A glutamate sits on a helix in the middle of this binding site, with a hydrophobic patch to one side and a loop to the other. It belongs to our target, a NIF system FeS cluster assembly NifU C-terminal domain-containing protein from the Terrabacteria group. The binder is an antibody Fv. All structures and binding outcomes here come from computation, and none has been measured.

Target sequence: MAEETIDKQIEEVLDKVRPFLKREGGDIEYIGFKDGVVYVRMVGACNGCLYADADISQGVEIILMEEVPGVIRCDASMNLPEDVMNEYLARKEKEMETPTEEPKKE

Starting design: VH: QVQLQESGPGLVKPSQTLSLTCTVSGDFIRFFAFNWIRQPPGKGLEYIGYIRLSESTNYNPSLKSRVTISRDTSKNQFSLKLSSVTAADTAVYYCASGNLQYWGQGTLVTVSS VL: DVVMTQTPLSLPVTLGQPASISCKSSQSLLISKDNYQLNWFQQRPGQSPKRLISLASNRDSGVPDRFSGSGSGTDFTLKISRVEAEDVGVYYCWQRLDYSQTFGQGTKLEIK

Modelled complex:
Amino acid sequence: MAEETIDKQIEEVLDKVRPFLKREGGDIEYIGFKDGVVYVRMVGACNGCLYADADISQGVEIILMEEVPGVIRCDASMNLPEDVMNEYLARKEKEMETPTEEPKKE
Amino acid sequence: QVQLQESGPGLVKPSQTLSLTCTVSGDFIRFFAFNWIRQPPGKGLEYIGYIRLSESTNYNPSLKSRVTISRDTSKNQFSLKLSSVTAADTAVYYCASGNLQYWGQGTLVTVSS
Amino acid sequence: DVVMTQTPLSLPVTLGQPASISCKSSQSLLISKDNYQLNWFQQRPGQSPKRLISLASNRDSGVPDRFSGSGSGTDFTLKISRVEAEDVGVYYCWQRLDYSQTFGQGTKLEIK
Repeated sequence: MAEETIDKQIEEVLDKVRPFLKREGGDIEYIGFKDGVVYVRMVGACNGCLYADADISQGVEIILMEEVPGVIRCDASMNLPEDVMNEYLARKEKEMETPTEEPKKE
Repeated sequence: QVQLQESGPGLVKPSQTLSLTCTVSGDFIRFFAFNWIRQPPGKGLEYIGYIRLSESTNYNPSLKSRVTISRDTSKNQFSLKLSSVTAADTAVYYCASGNLQYWGQGTLVTVSS
Repeated sequence: DVVMTQTPLSLPVTLGQPASISCKSSQSLLISKDNYQLNWFQQRPGQSPKRLISLASNRDSGVPDRFSGSGSGTDFTLKISRVEAEDVGVYYCWQRLDYSQTFGQGTKLEIK
């Protein structure tokens, strides 16, 4: 069945690993998807610890590639393609009109 | 740091069920898909199947009617069961994960009366 | 099921010379723009297989740069620019489309 969007498939996978990430003091935010690449931001203890960030990012990448058809890489650098950035910012803007108290990027 | 280790009986009689366990060290790897591959002595690699984090499976069509792969995430373990074995099922059995980046050492299973 | 055909099956090579192994699939392995679900493995005698290349051309960390992968669609090639003694072993291609995962027959590389 090809009825779920790629975004929903990615979020479902990330939701399965979020309990583990939160136990370690971190979290992960889904940014967008383009050309086989999932863009994410590592949050909290998962951000800023070079060794821990690298291990978690590689593991999340493997899981996404295994679970979501069409994923070839996961990028946590926040160097976003322009259309991915624009779509993300538009989504964050709508969330602020009906506040959900999400952390801002950057 | 990632290690996979196969375990199970080295000898199985014809018509019985071959049952193997793969144990994985490492907290995060328990979320990976787990794969079984086998290699008859002196022959090539044959893919058996996988189980994903979602617990969806896919099996080699030639083995599908006889294969069950399952996982126990709480014990960092996953298993292979192959029913109704014959001498043709004699092989080294490997578990692998991380899009086959990580492999166990393999375990020889001999099917002999 | 997707059939993977490797040629040659036996590859004797003089030390220091290049080697080339072909892998052909019965279906396109395209998964997204210019990305193919084709992997290469090396199995040294008595050892477990080791992944060399993923996504047709991405060399794994720690794999010498004399190994390279290329190809598209259904036709893929593993090249070794200068064969060394430690390269002896069997090389496999492997595809992992969503509904099928199959190995090629293997190519035995030997120093002649």

Numbering runs sequentially along each chain, without an antibody scheme. Binder residues are marked heavy or light, and unmarked residues are the target's. The central glutamate is E66, the patch includes F20, I62 and I63, and the loop carries P69, G70 and I72. Each round is compared with the baseline, the best design so far.

Round 1 changes S to Y at heavy position 54 and N to V at light position 35. The serine, in CDR-H2, hydrogen-bonds to E67, and the asparagine, in CDR-L1, rests against I72. With both mutations in place, predicted binding is far weaker than for the baseline. No reliable complex emerges. Losing a small hydroxyl partner for E67 may matter, but the two effects cannot be separated.

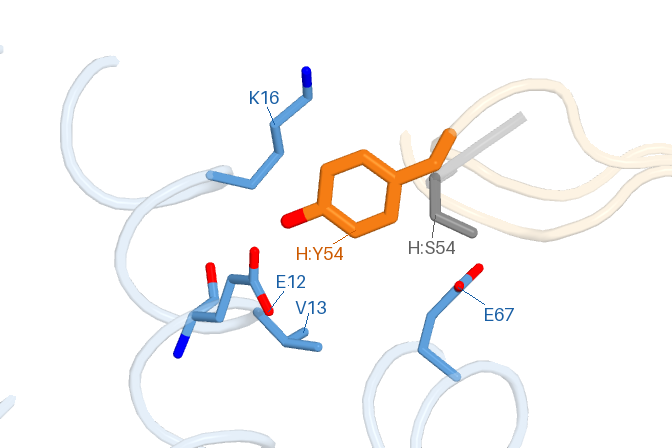
S to Y at heavy position 54, with the old side chain gray, the new one orange, and target residues including K16 and E67 blue. Dashes in these pictures mark polar contacts in a single prediction; only those that persist from model to model count as bonds in the text.

Round 2 changes A to G at heavy position 33 and S to P at light position 32. The alanine, in CDR-H1, touches E66 and hydrogen-bonds to it through the backbone, while the serine only grazes D35, G36, G70 and I72. The pair makes computed binding much weaker, and the binder's placement becomes uncertain. Glycine loosens a backbone and proline restricts it, so either could reshape its loop.

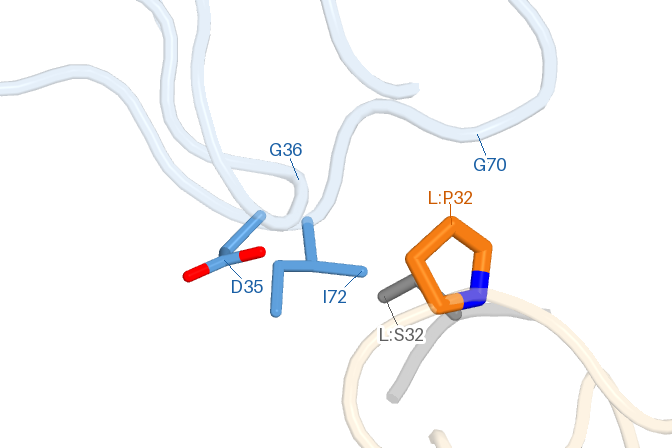
S to P at light position 32, near target D35, G36, G70 and I72.

Round 3 changes F to W at heavy position 34, a CDR-H1 residue with no consistent target contact. In this variant, modelled recognition of the target is far poorer than in the baseline. There is no dependable pose, and contacts do not explain the loss. Perhaps the larger ring disturbs the packing that supports the loop.

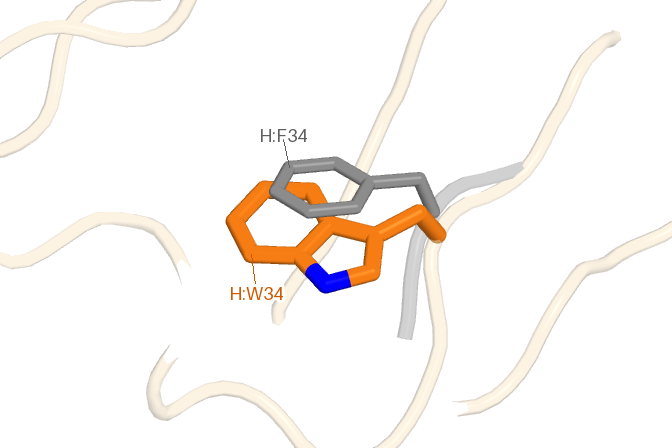
F to W at heavy position 34, overlaid on the baseline pose, with no target residue close enough to draw.

Round 4 changes A to R at heavy position 33, the alanine whose backbone bonds to E66. The variant's predicted engagement with the target fades, and its position is unresolved. Arginine beside glutamate looks attractive on paper, but a long side chain probably obstructs the close approach that a backbone hydrogen bond needs.

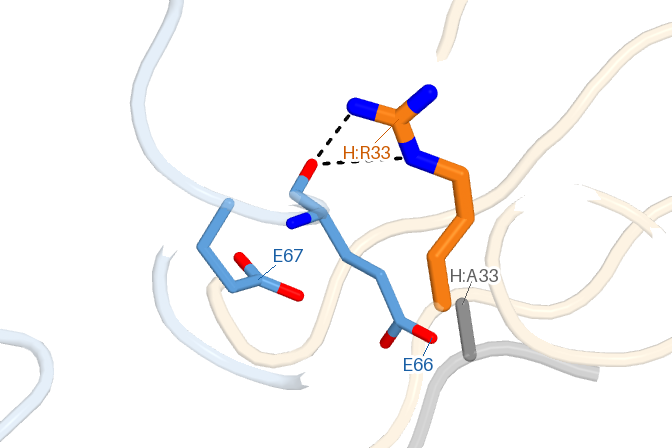
A to R at heavy position 33, beside target E66 and E67.

Round 5 changes F to I at heavy position 32 and A to K at heavy position 33. The phenylalanine covers G59, I62 and I63, next to the alanine's contact with E66. Here is what the pair does to this binder: it sharply lowers predicted affinity. No trustworthy pose results. The lost ring, crowding by lysine, or both could be responsible, and the starting design remains the baseline.

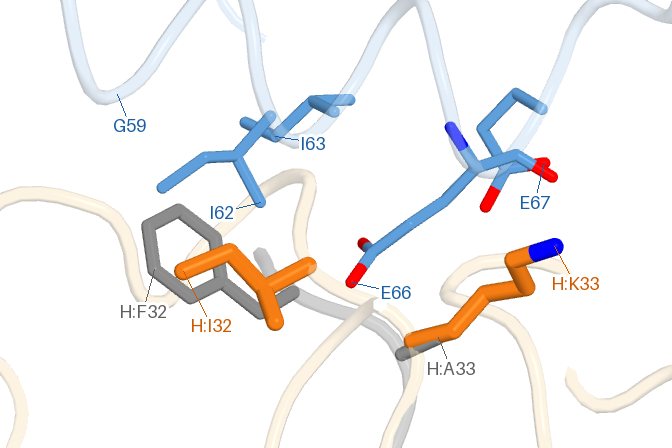
F to I at heavy position 32 and A to K at heavy position 33, overlaid on the baseline pose with target G59, I62, I63, E66 and E67.

Round 6 changes S to F at light position 32, where serine skims D35, G36, G70 and I72. Binding-wise, the variant is predicted to improve. The new ring lies against D35, so it plausibly reaches surface that serine is too short to cover. This mutation is carried forward.

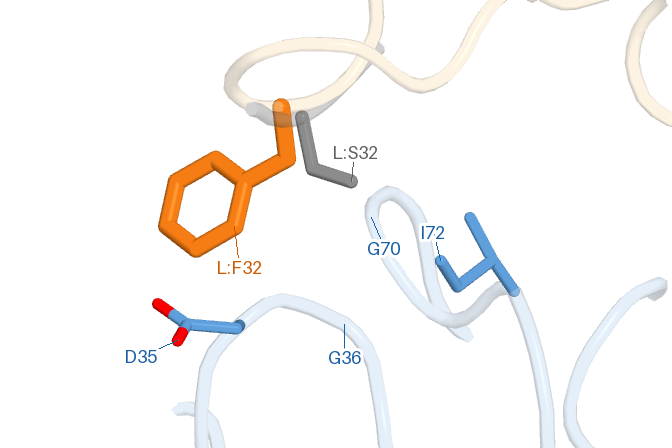
S to F at light position 32, near target D35, G36, G70 and I72.

Round 7 changes F to I at heavy position 28 and N to I at heavy position 99. In the baseline, the CDR-H1 phenylalanine contacts F20 and I63, and the CDR-H3 asparagine bonds to E66 through its backbone. With both in place, computed binding is stronger.

Heavy I28 fits against F20, G59 and I63. Heavy I99 keeps the backbone bond and adds packing against M65 and E66. Light R96 also regains a hydrogen bond to the M65 backbone that the starting design has. Closer nonpolar packing is a likely reason, though neither mutation can take the credit alone. Both join the baseline.

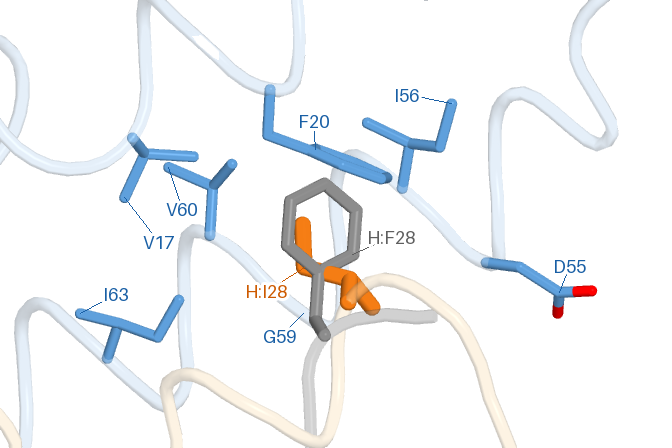
F to I at heavy position 28, among target residues including F20, G59 and I63.

Round 8 changes Q to Y at light position 37, a CDR-L1 residue that makes no lasting contact with the target. In this variant, predicted recognition is improved over the baseline. The tyrosine hydrogen-bonds to the backbone of G70, probably because its rigid ring holds a hydroxyl farther out than glutamine reaches. The baseline now includes light Y37.

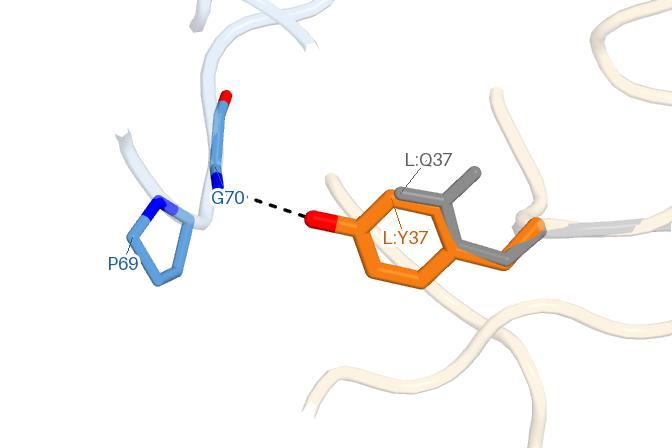
Q to Y at light position 37, beside target P69 and G70.

Round 9 changes R to I at light position 96, the CDR-L3 arginine that bonds to the M65 backbone. The variant's modelled engagement falls steeply, leaving no well-defined complex. An isoleucine side chain is shorter and cannot donate a hydrogen bond, which may account for the drop.

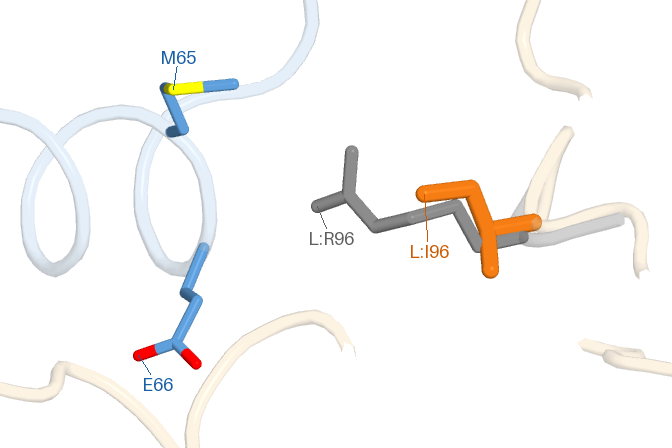
R to I at light position 96, overlaid on the baseline pose with target M65 and E66.

Round 10 changes L to G at heavy position 53. This CDR-H2 leucine leans on K16, and its backbone bonds to E67. The effect on this binder is a large fall in expected affinity. The pose is uncertain, but glycine presumably gives up the K16 packing and loosens the backbone facing E67.

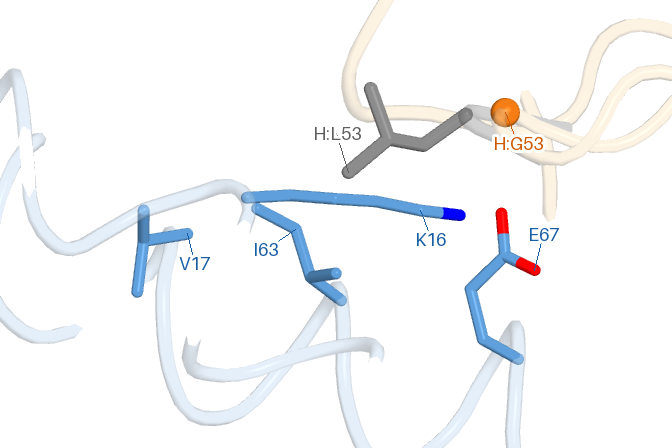
L to G at heavy position 53, near target K16, V17, I63 and E67.

Round 11 changes F to N at heavy position 31, where the CDR-H1 ring meets F20 and I63. In terms of predicted binding, the variant is severely impaired, and it cannot be placed reliably. A small polar amide is probably a poor cover for these hydrophobic side chains.

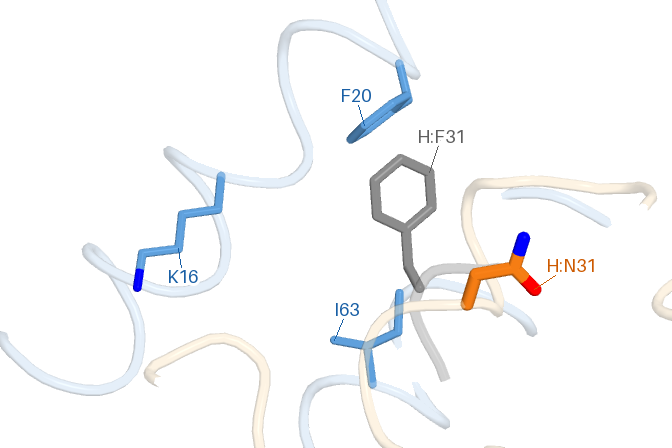
F to N at heavy position 31, near target K16, F20 and I63.

Round 12 changes L to H at heavy position 53, the leucine that contacts K16 and E67. With histidine in place, modelled binding is weaker than for the baseline. Histidine only brushes those residues, and heavy S54 loses its backbone bond to E67, although heavy F31 picks up V17. Together with the glycine result, this suggests that leucine's nonpolar bulk helps seat CDR-H2.

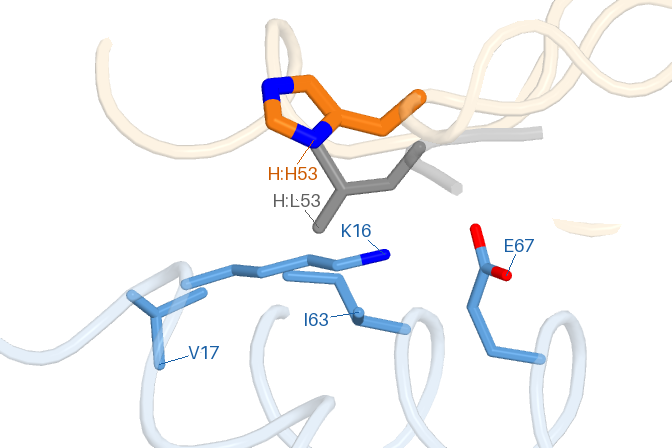
L to H at heavy position 53, near target K16, V17, I63 and E67.

Round 13 changes L to W at light position 55, a CDR-L2 leucine resting on I72. The mutation makes predicted binding weaker. Tryptophan touches both M65 and I72, but light I31 loses its contact with G70. The bulky ring may gain its extra surface by displacing a neighbouring loop.

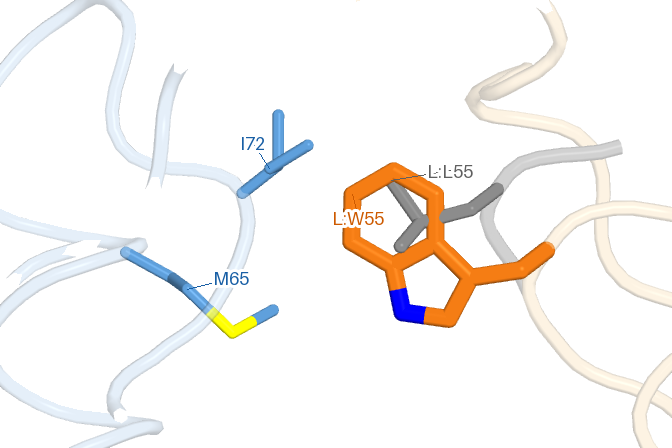
L to W at light position 55, beside target M65 and I72.

Round 14 changes Q to L at heavy position 101, a CDR-H3 residue in glancing contact with I62. In this variant, computed recognition is about equal to that of the baseline. Leucine finds no regular partner, so the position seems peripheral. The baseline keeps its glutamine.

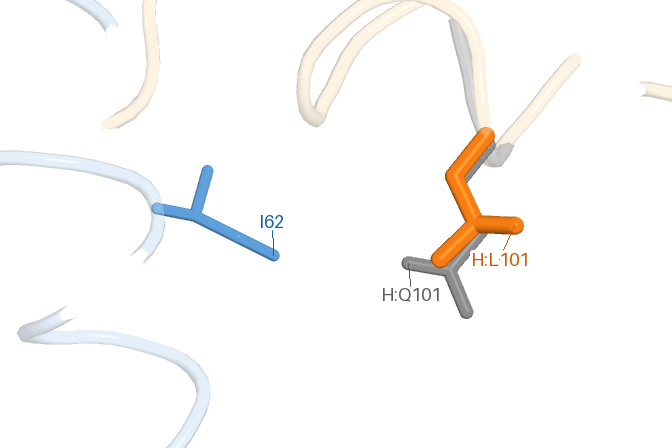
Q to L at heavy position 101, near target I62.

Round 15 changes F to W at heavy position 31, the ring against F20 and I63. The variant's engagement is predicted to remain roughly steady. Tryptophan retains F20 but not I63, and its broader face may make up the difference. Set beside the asparagine result, this points to a need for a large hydrophobic side chain. Phenylalanine stays.

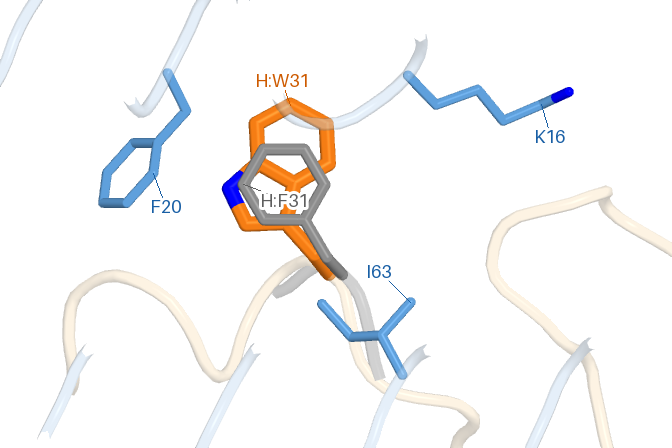
F to W at heavy position 31, near target K16, F20 and I63.

Round 16 changes A to V at heavy position 33 and R to P at light position 96. The old residues hydrogen-bond to E66 and the M65 backbone, respectively. Here is what the pair does: it greatly lowers computed affinity. No convincing pose remains. Valine may crowd E66 and proline lacks arginine's donor groups, but their shares of the loss are unknown.

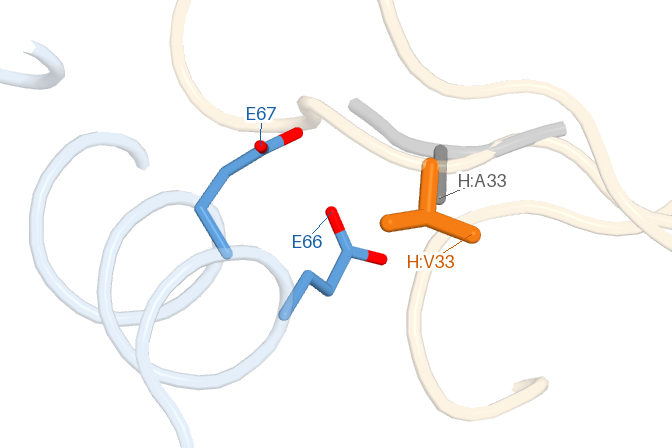
A to V at heavy position 33, overlaid on the baseline pose with target E66 and E67.

Round 17 changes I to Y at heavy position 28, where isoleucine nestles against F20, G59 and I63. Binding-wise, the variant is modelled as impaired. Tyrosine keeps F20 and G59 and reaches L21 and I56, but leaves I63. A close approach of like charges, heavy D27 and target E24, also disappears. These contacts do not readily explain the loss, though a compact side chain near I63 may simply fit better.

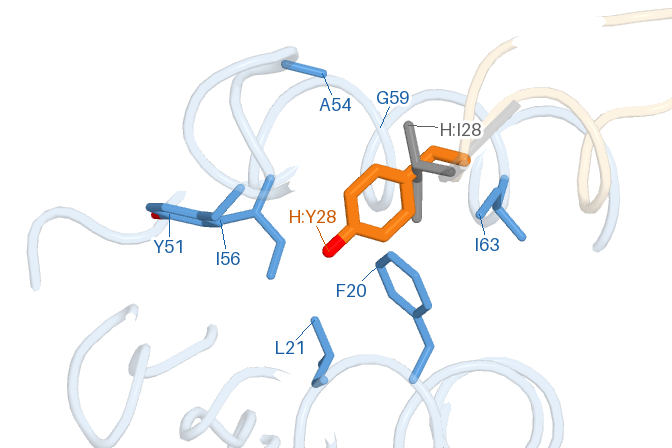
I to Y at heavy position 28, among target residues including F20, L21, I56, G59 and I63.

Round 18 changes I to K at heavy position 99, where isoleucine lies against M65 and E66 and bonds to E66 through its backbone. With lysine in place, predicted binding is far weaker than for the baseline. Lysine keeps M65 but loses E66, despite the opposite charge. Light L55 also parts from I72, while heavy F31 gains V17. Since asparagine and isoleucine both support the backbone bond, the likely problem is fitting a long, charged side chain here.

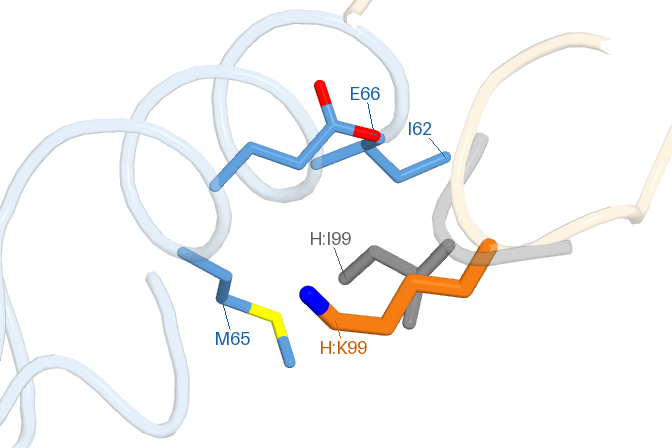
I to K at heavy position 99, near target I62, M65 and E66.

The best design of the series is the round 8 variant, whose modelled interface is confident and whose predicted binding is far better than the starting design's. It carries F to I at heavy position 28, N to I at heavy position 99, S to F at light position 32 and Q to Y at light position 37.

Final design: VH: QVQLQESGPGLVKPSQTLSLTCTVSGDIIRFFAFNWIRQPPGKGLEYIGYIRLSESTNYNPSLKSRVTISRDTSKNQFSLKLSSVTAADTAVYYCASGILQYWGQGTLVTVSS VL: DVVMTQTPLSLPVTLGQPASISCKSSQSLLIFKDNYYLNWFQQRPGQSPKRLISLASNRDSGVPDRFSGSGSGTDFTLKISRVEAEDVGVYYCWQRLDYSQTFGQGTKLEIK

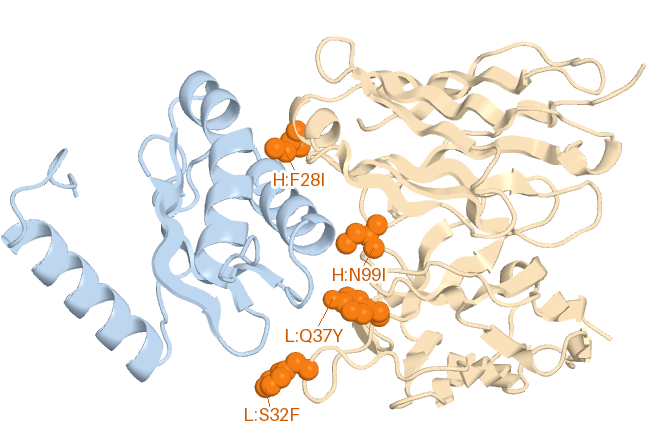
The whole final complex, with the target pale blue, the binder pale orange, and side chains that differ from the start as orange spheres.

What does this target want from a binder? At E66, the predictions favor backbone hydrogen bonds from uncharged residues: a small alanine at heavy position 33 and a nonpolar isoleucine at heavy position 99. Over the hydrophobic patch, they favor a compact isoleucine at heavy position 28 and an aromatic ring, F or W, at heavy position 31. Leucine suits heavy position 53, against K16 and E67. Heavy F32 and heavy S54 complete these contacts, although neither is varied alone.

On the light chain, the predictions favor long hydrogen-bonding side chains that reach the target's backbone, with light R96 meeting M65 and light Y37 meeting G70. They also favor phenylalanine at light position 32, against D35, and leucine at light position 55, against I72.

They argue against placing positive charges at heavy position 33 or 99 just because E66 is near, and against trading heavy F31 or heavy L53 for small or polar residues. They also disfavor removing light R96, or adding bulk at heavy position 28, heavy position 34 or light position 55, even where the larger side chain touches more of the target.